Researcher: The target is a DNA primase/nucleoside triphosphatase C-terminal domain-containing protein from Enterobacterales, possibly just one domain of it: MQTFRDPMTARTLLQSQQNSDEALCIKRDADPTFDFCGYLEALPEPDGMYMGNANIIPRQPRLYLYHAYLVYMEAHGYRNALSLTMFGKGLSAMLKEYGLNYDKRRTNQGMQTNLALREESNADWLPKCDEPTAT

The starting nanobody, numbered sequentially, is: QVQLVESGGGLVQAGGTLKLSCAASGSISNILSMAWYRQAPGKQRELVASISSSGTTYYADSVKGRFTISKDNAENTLYLRMNSLKPEDTAVYYCKARLLTRYEFLNYWGQGTQVTVSS

In silico complex, binder last:
């Protein structure tokens, strides 16, 4: 009995790895908020994007994470964007599935995360914003 | 624009020490953090160490205890002191500065400096 369990466990582990890859792909296809998180990278310190909120006008999706999320949802035609509260509650768990550690700190300018848009991603849903290189 | 110029690389024997420098110039008032990355041939660029404007540091596990990152704010120069060097530390080392502007976060990179550790 133990011998049968060991061979079946090895095959089950291999199938589980294949199923995990398929499950991750299915999650991205079915969950726009989870897909949005795939555009992110994690920094070692919370010197990434500010979280922001819907009351900050105008939107600055290259500065505020929540604004980037809303722009992503709108650009892809999704009408069911999470509230800031629900977006924030789910963020750590979603990032863990990508192998990313989530961190944040309070600052004078609001909550700042350790998250940034990945430089290699083709986030073509972001508005073009050529800021002067000298400030 | 921020310009970053690395120096201090070279050839060193295993167990040796090097000190890398990265001089920052230009519009540097908005720098949030600076970091050292490295890229060995055929590998992806990896974070080695970083320092925030508040002085908080981070080190990759592979270099912790051997490397020390520091910044001279008066000179706007980032340093990496590398002790107990190993052949696996051989790479091009890049300086990175992360800035906050009114509209976005920007990353600037230096040209890189070669570090070669012989056995």
């Amino acid at each position: 009995m133990q011998t049968f369990r060991d061979p079946m466990t090895a095959r089950t582990l291999l199938q589980s790895q294949q199923n995990s890859d398929e499950a991750l792909c299915i999650k991205r296809d079915a969950d726009p908020t989870f897909d949005f998180c795939g555009y992110l990278e994690a920094l070692p310190e919370p010197d990434g994007m500010y979280m922001g909120n819907a009351n900050i006008i105008p939107r600055q999706p290259r500065l505020y994470l929540y604004h980037a999320y809303l722009v992503y949802m709108e650009a892809h035609g999704y009408r069911n964007a999470l509230s800031l509260t629900m977006f924030g509650k789910g963020l750590s768990a979603m990032l863990k599935e990508y192998g990313l550690n989530y961190d944040k700190r309070r600052t004078n300018q609001g909550m700042q995360t350790n998250l940034a848009l990945r430089e290699e991603s083709n986030a073509d849903w972001l508005p073009k914003c050529d800021e002067p290189t000298a400030t | 624009q921020v310009q970053l110029v690395e120096s201090g690389g070279g050839l060193v024997q295993a167990g040796g020490t090097l000190k890398l420098s990265c001089a920052a110039s230009g519009s540097i008032s908005n720098i949030l953090s600076m970091a050292w990355y490295r890229q060995a041939p055929g590998k992806q660029r990896e974070l080695v160490a970083s320092i925030s404007s508040s002085g908080t540091t981070y080190y990759a596990d592979s270099v912790k205890g051997r490397f020390t990152i520091s910044k001279d704010n008066a000179e706007n120069t980032l340093y990496l002191r590398m002790n107990s060097l190993k052949p696996e530390d051989t790479a091009v080392y890049y300086c990175k500065a992360r800035l906050l502007t009114r509209y976005e976060f920007l990353n600037y990179w230096g040209q890189g400096t070669q570090v070669t550790v012989s056995s």

How does it sit?

Modeller: Structures and binding outcomes here all come from predictions, not measurements. In CDR3, Phe105 lies against target Gly48, Met49, Tyr50 and Leu63, with Leu100 on Tyr50 and Glu104 on Arg62. Binder Ser33 and Arg98 hydrogen-bond to target Asp47, while binder Leu47, Thr56 and Tyr58 cover target Pro44 and Glu45.

Researcher: The first candidate is R102P/L106R, in CDR3. Arg102's backbone hydrogen-bonds to target Gln60, and Leu106 has no lasting contact. What happens?

Modeller: Computed binding goes up, making this the parent sequence. Pro102 keeps the backbone bond and Arg106 finds no steady partner. Proline may stiffen the loop, but neither substitution can be credited separately.

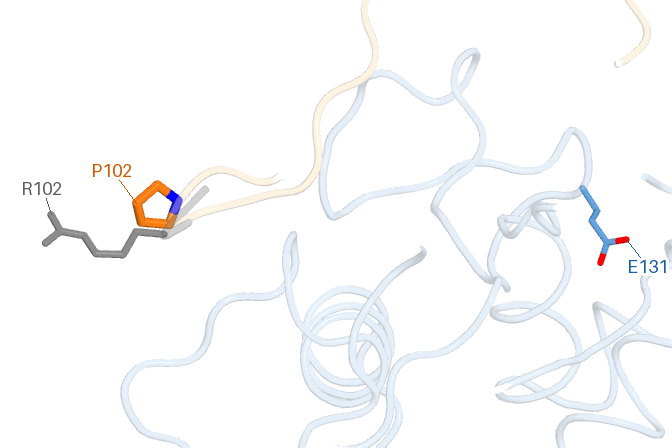
R102P near target Glu131, with the old side chain gray, the new one orange and target residues blue. Only one of the repeated predictions is pictured each time, with dashes for its possible hydrogen bonds; the text follows the consensus of the predictions, so the two can differ.

Researcher: What about E104Y/F105L? Glu104 rests on target Arg62, and Phe105 on the patch around Met49.

Modeller: It underperforms badly in silico, with no reliable placement on the target. Either the lost charge or the lost ring could be responsible.

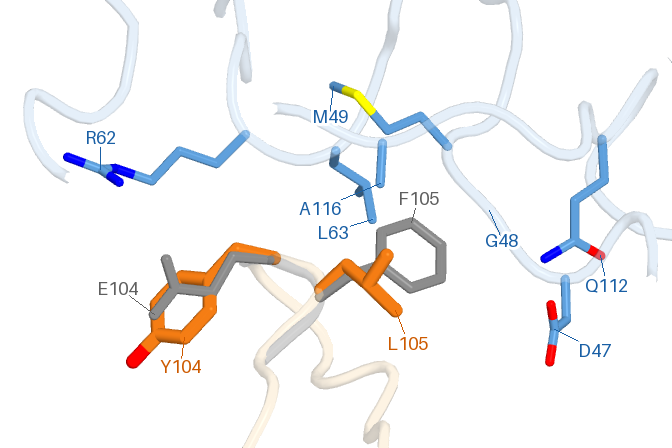
E104Y/F105L laid onto the parent's pose, near target Met49, Arg62 and Leu63.

Researcher: And E104Y alone, replacing the acid beside target Arg62?

Modeller: Computed binding drops sharply, and the pose becomes uncertain. Glutamate probably complements arginine's positive charge in a way tyrosine cannot.

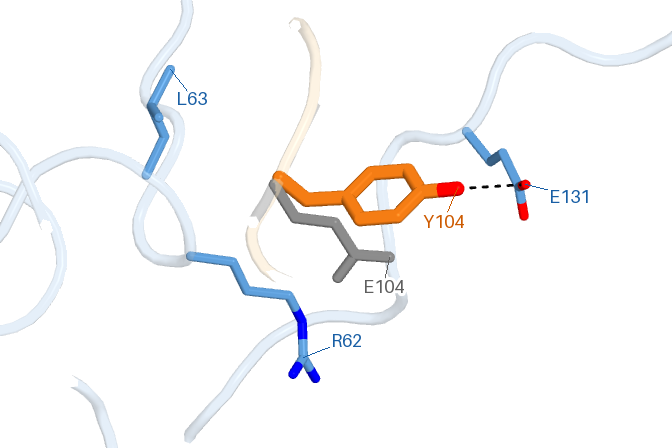
E104Y with target Arg62, Leu63 and Glu131.

Researcher: In CDR1, Leu32 only grazes target Asp47. How does L32Y fare?

Modeller: It is expected to be a much weaker binder, with no convincing pose. So light a contact offers little explanation.

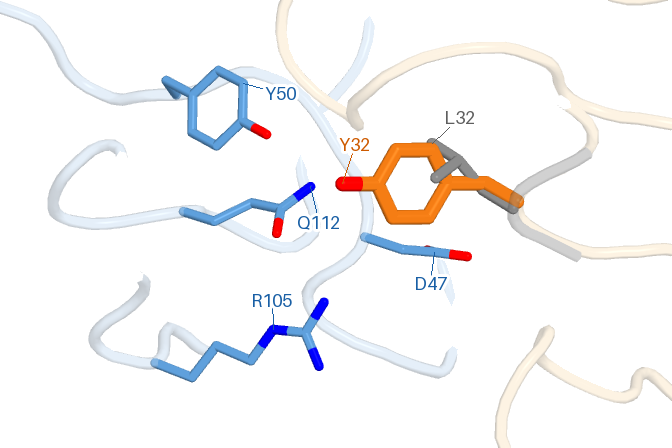
L32Y laid onto the parent's pose, near target Asp47, Tyr50 and Gln112.

Researcher: Next is P102R/N107D. Pro102 has the backbone bond to target Gln60, and Asn107 touches and hydrogen-bonds to target Glu119.

Modeller: The pair is predicted to be very damaging, leaving the binding mode unresolved. The starting design accommodates Arg102, so I suspect repulsion between Asp107 and target Glu119, though that change is not isolated.

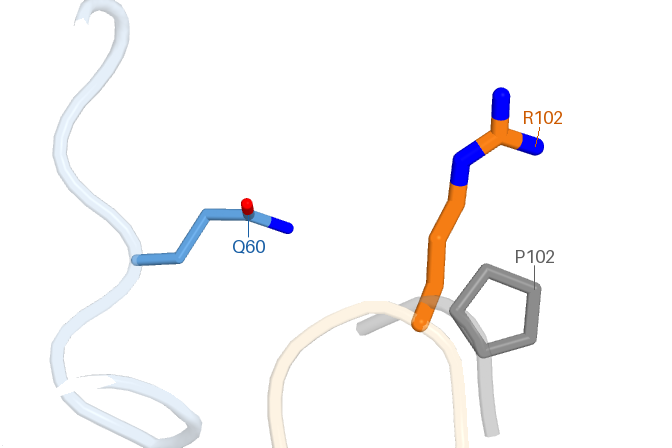
P102R laid onto the parent's pose, beside target Gln60.

Researcher: What of I28T/L32D in CDR1? Ile28 has no regular target contact, and Leu32 brushes target Asp47.

Modeller: Computed binding falls steeply, and no clear pose emerges. Asp32 could repel target Asp47, although Thr28 might also disturb the loop.

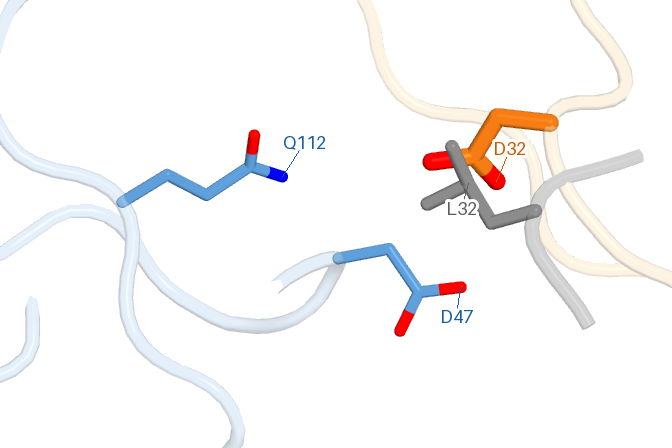
L32D with target Asp47 and Gln112.

Researcher: Take F105L by itself, replacing the ring against target Gly48, Met49, Tyr50 and Leu63.

Modeller: This candidate strongly underperforms in silico and has no dependable pose. In this parent sequence, leucine may be too small to cover that patch.

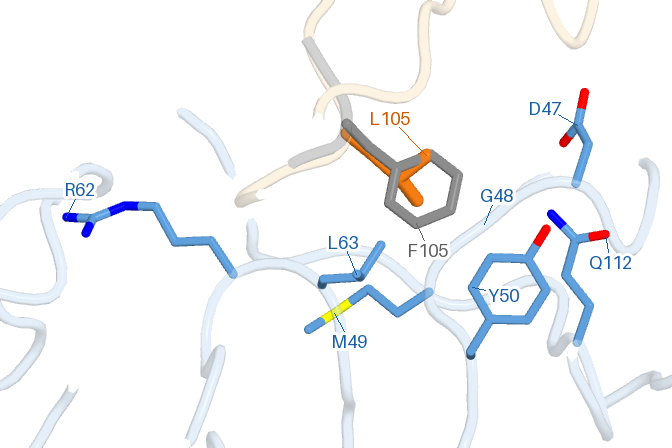
F105L with target Gly48, Met49, Tyr50 and Leu63.

Researcher: And L32T, at the light contact with target Asp47?

Modeller: A much weaker binder is expected, again without a settled position. Large, small and acidic replacements all fare poorly here, so Leu32 may help shape the loop for this pose.

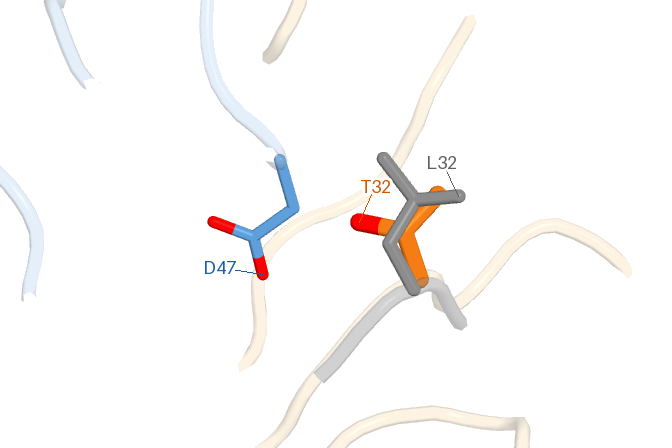
L32T beside target Asp47.

Researcher: How about L100M/P102Y? Leu100 now just skims target Tyr50 and Leu63, while Pro102's backbone bonds to target Gln60.

Modeller: Computed binding goes far down, and the complex is poorly defined. A more flexible side chain and the loss of proline could each loosen CDR3.

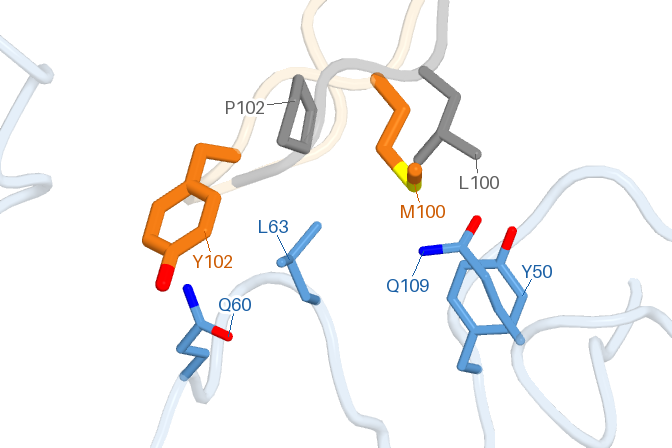
L100M/P102Y with target Tyr50, Gln60 and Leu63.

Researcher: L100N changes only the leucine near target Tyr50 and Leu63. What does that do?

Modeller: It is predicted to be highly damaging, with no trustworthy pose. A polar amide probably suits those hydrophobic neighbours poorly.

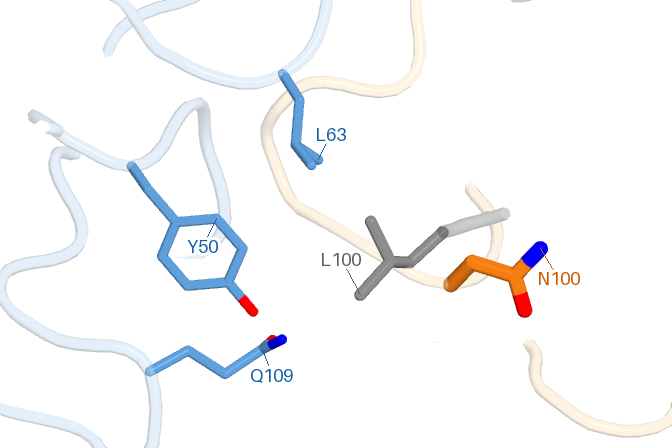
L100N laid onto the parent's pose, near target Tyr50 and Leu63.

Researcher: Then L32K/E104D, with Leu32 at the edge of target Asp47 and Glu104 against target Arg62?

Modeller: It underperforms by a wide margin in silico and cannot be placed reliably. The charges look complementary, but aspartate may lack the reach, or lysine may unsettle CDR1.

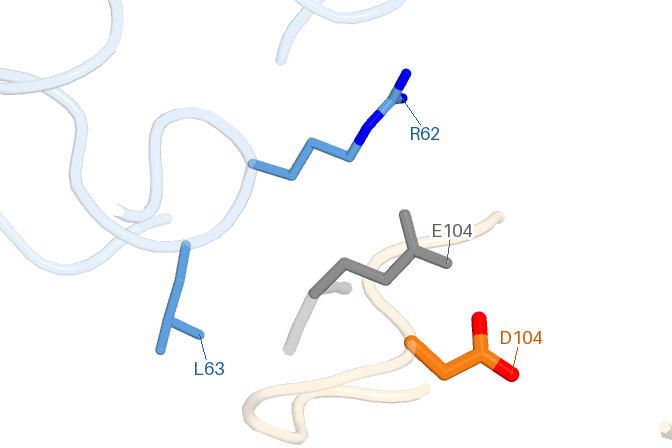
E104D laid onto the parent's pose, near target Arg62 and Leu63.

Researcher: Y58L/E104D alters Tyr58 in CDR2, which lies on target Pro44, and again the acid at target Arg62.

Modeller: Expect a far weaker binder, with an uncertain pose. Asp104 is common to both this candidate and the previous one, but losing the ring against proline could also matter.

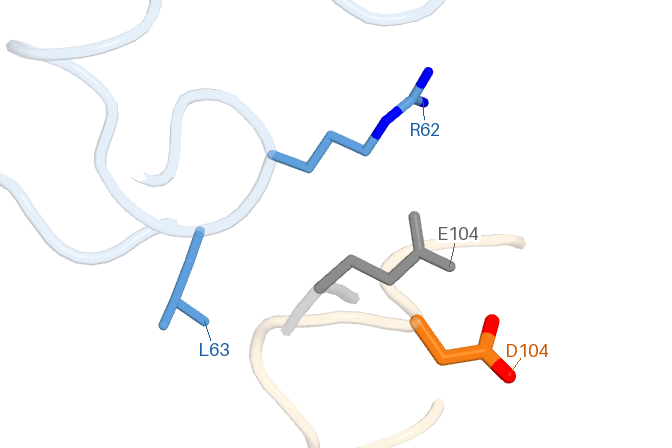
E104D overlaid on the parent's pose, with target Arg62 and Leu63.

Researcher: Ser50 in CDR2 makes glancing contact with target Pro44. What comes of S50I?

Modeller: Computed binding plunges, and no firm pose is found. There may be no room for a larger, branched side chain.

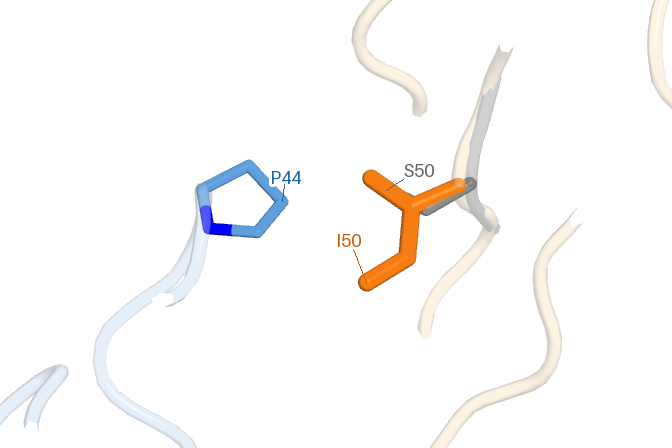
S50I laid onto the parent's pose, beside target Pro44.

Researcher: Consider R98Y/F105L. Arg98 lies on target Leu43 and hydrogen-bonds to the backbone of target Asp47, while Phe105 covers the Met49 patch.

Modeller: The pair is predicted to be advantageous and becomes the parent sequence. The pose shifts. Tyr98 stays on target Leu43 and hydrogen-bonds to target Glu41. Leu105 meets target Gly48, Met49 and Ala116, and forms a backbone-to-backbone hydrogen bond with target Arg62.

Binder Tyr37 also gains a bond to target Glu41, and binder Leu32 and Ser50 settle against target Asp47 and Pro44 respectively. Binder Leu47 and Tyr58 leave Pro44, and Pro102 loses its bond to target Gln60. Since F105L alone is predicted to be damaging, Tyr98 apparently allows an arrangement in which leucine fits.

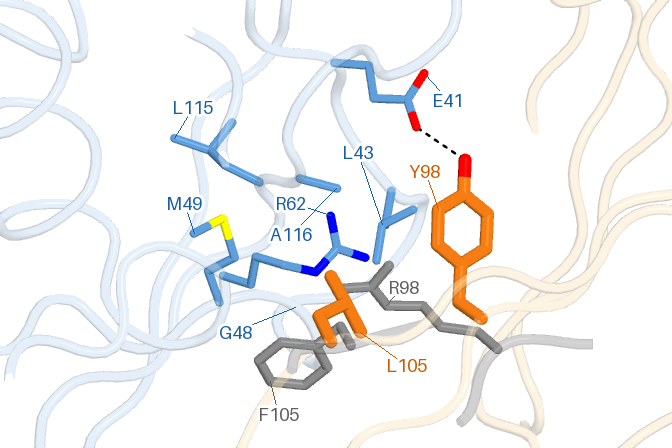
R98Y/F105L with target Glu41, Leu43, Met49, Arg62 and Ala116.

Researcher: What about T56S/Y98R? Thr56 in CDR2 touches target Pro44 and Glu45, hydrogen-bonding to the latter, and Tyr98 engages target Glu41 and Leu43.

Modeller: It greatly underperforms in silico, losing any definite pose. This recreates the unfavorable pairing of Arg98 with Leu105, a likely cause, although losing threonine's methyl may contribute.

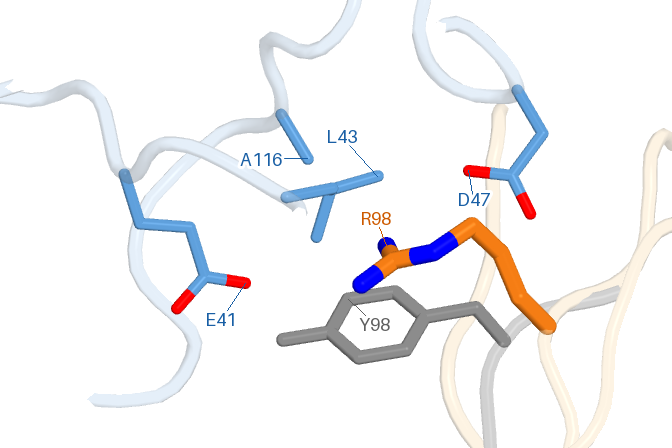
Y98R with target Glu41, Leu43, Asp47 and Ala116.

Researcher: And S33F/S52R? Ser33 in CDR1 lightly touches target Leu43, Pro44 and Asp47, and Ser52 in CDR2 sits against target Pro44 and Glu45.

Modeller: Computed binding goes down heavily, with no credible pose. Both replacements are bulky and could crowd the target loop, despite arginine's possible attraction to Glu45.

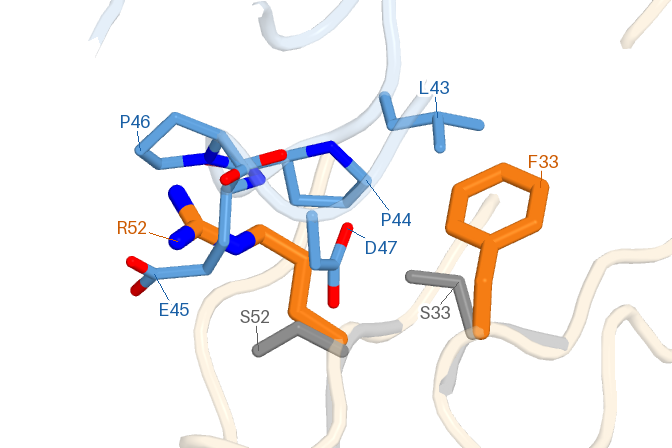
S33F/S52R laid onto the parent's pose, along target Leu43 to Asp47.

Researcher: Leu100 now rests against target Tyr50. How does L100Q do?

Modeller: It is expected to bind far more weakly, and its placement is unclear. As with asparagine, an amide seems a poor substitute for leucine's branched hydrocarbon against the ring.

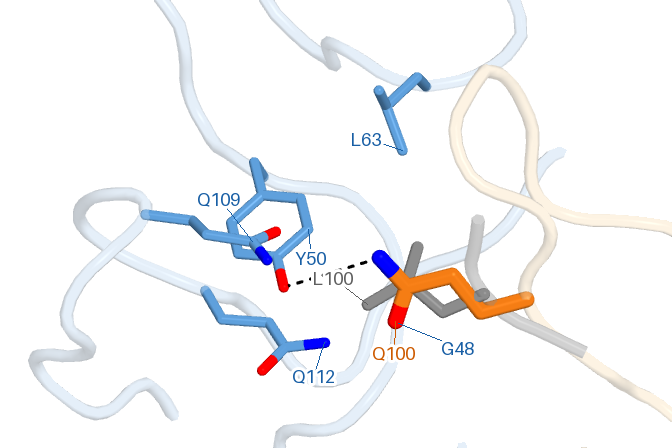
L100Q with target Gly48, Tyr50 and Leu63.

Researcher: What about L32T in this parent sequence, where Leu32 sits against target Asp47?

Modeller: It outperforms in silico and is carried forward. Thr32 keeps the contact with target Asp47, while binder Glu104 loses a salt bridge to target Arg62 but still touches it. A small polar residue may suit the acid in the shifted pose, though the contacts do not explain the gain. The same substitution is predicted to be very damaging in the earlier parent, so context matters.

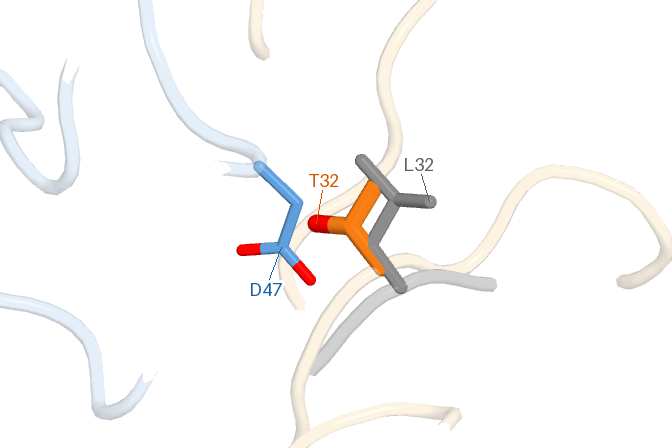
L32T with target Asp47.

Researcher: Which design is best overall?

Modeller: The one carrying L32T/R98Y/R102P/F105L/L106R. It has a confidently modelled interface and is expected to be a much stronger binder than the start: QVQLVESGGGLVQAGGTLKLSCAASGSISNITSMAWYRQAPGKQRELVASISSSGTTYYADSVKGRFTISKDNAENTLYLRMNSLKPEDTAVYYCKAYLLTPYELRNYWGQGTQVTVSS

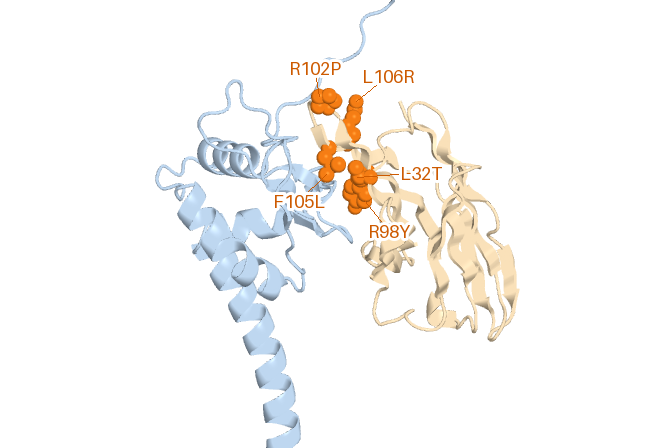
The final complex, with the target pale blue, the binder pale orange and side chains that differ from the start as orange spheres.

Researcher: What does this target want from a binder?

Modeller: The predictions favor Tyr98 and Leu105 together, covering target Leu43, Gly48, Met49 and Ala116. Target Glu41 takes hydrogen bonds from binder Tyr37 and Tyr98 and a salt bridge from Lys96. Hydrophobic Leu100 suits target Tyr50, Glu104 suits target Arg62, and framework Trp109 rests on target Glu119.

Along the target loop, they favor small hydroxyl-bearing residues: binder Ser50, Ser52, Ser54 and Thr56 around Pro44 and Glu45, and, in this pose, Thr32 beside Asp47. They disfavor bulk against that loop, amides at binder position 100, tyrosine at 104 and Leu105 paired with Arg98. Less certainly, they also argue against shortening Glu104 or placing acids beside the target's own.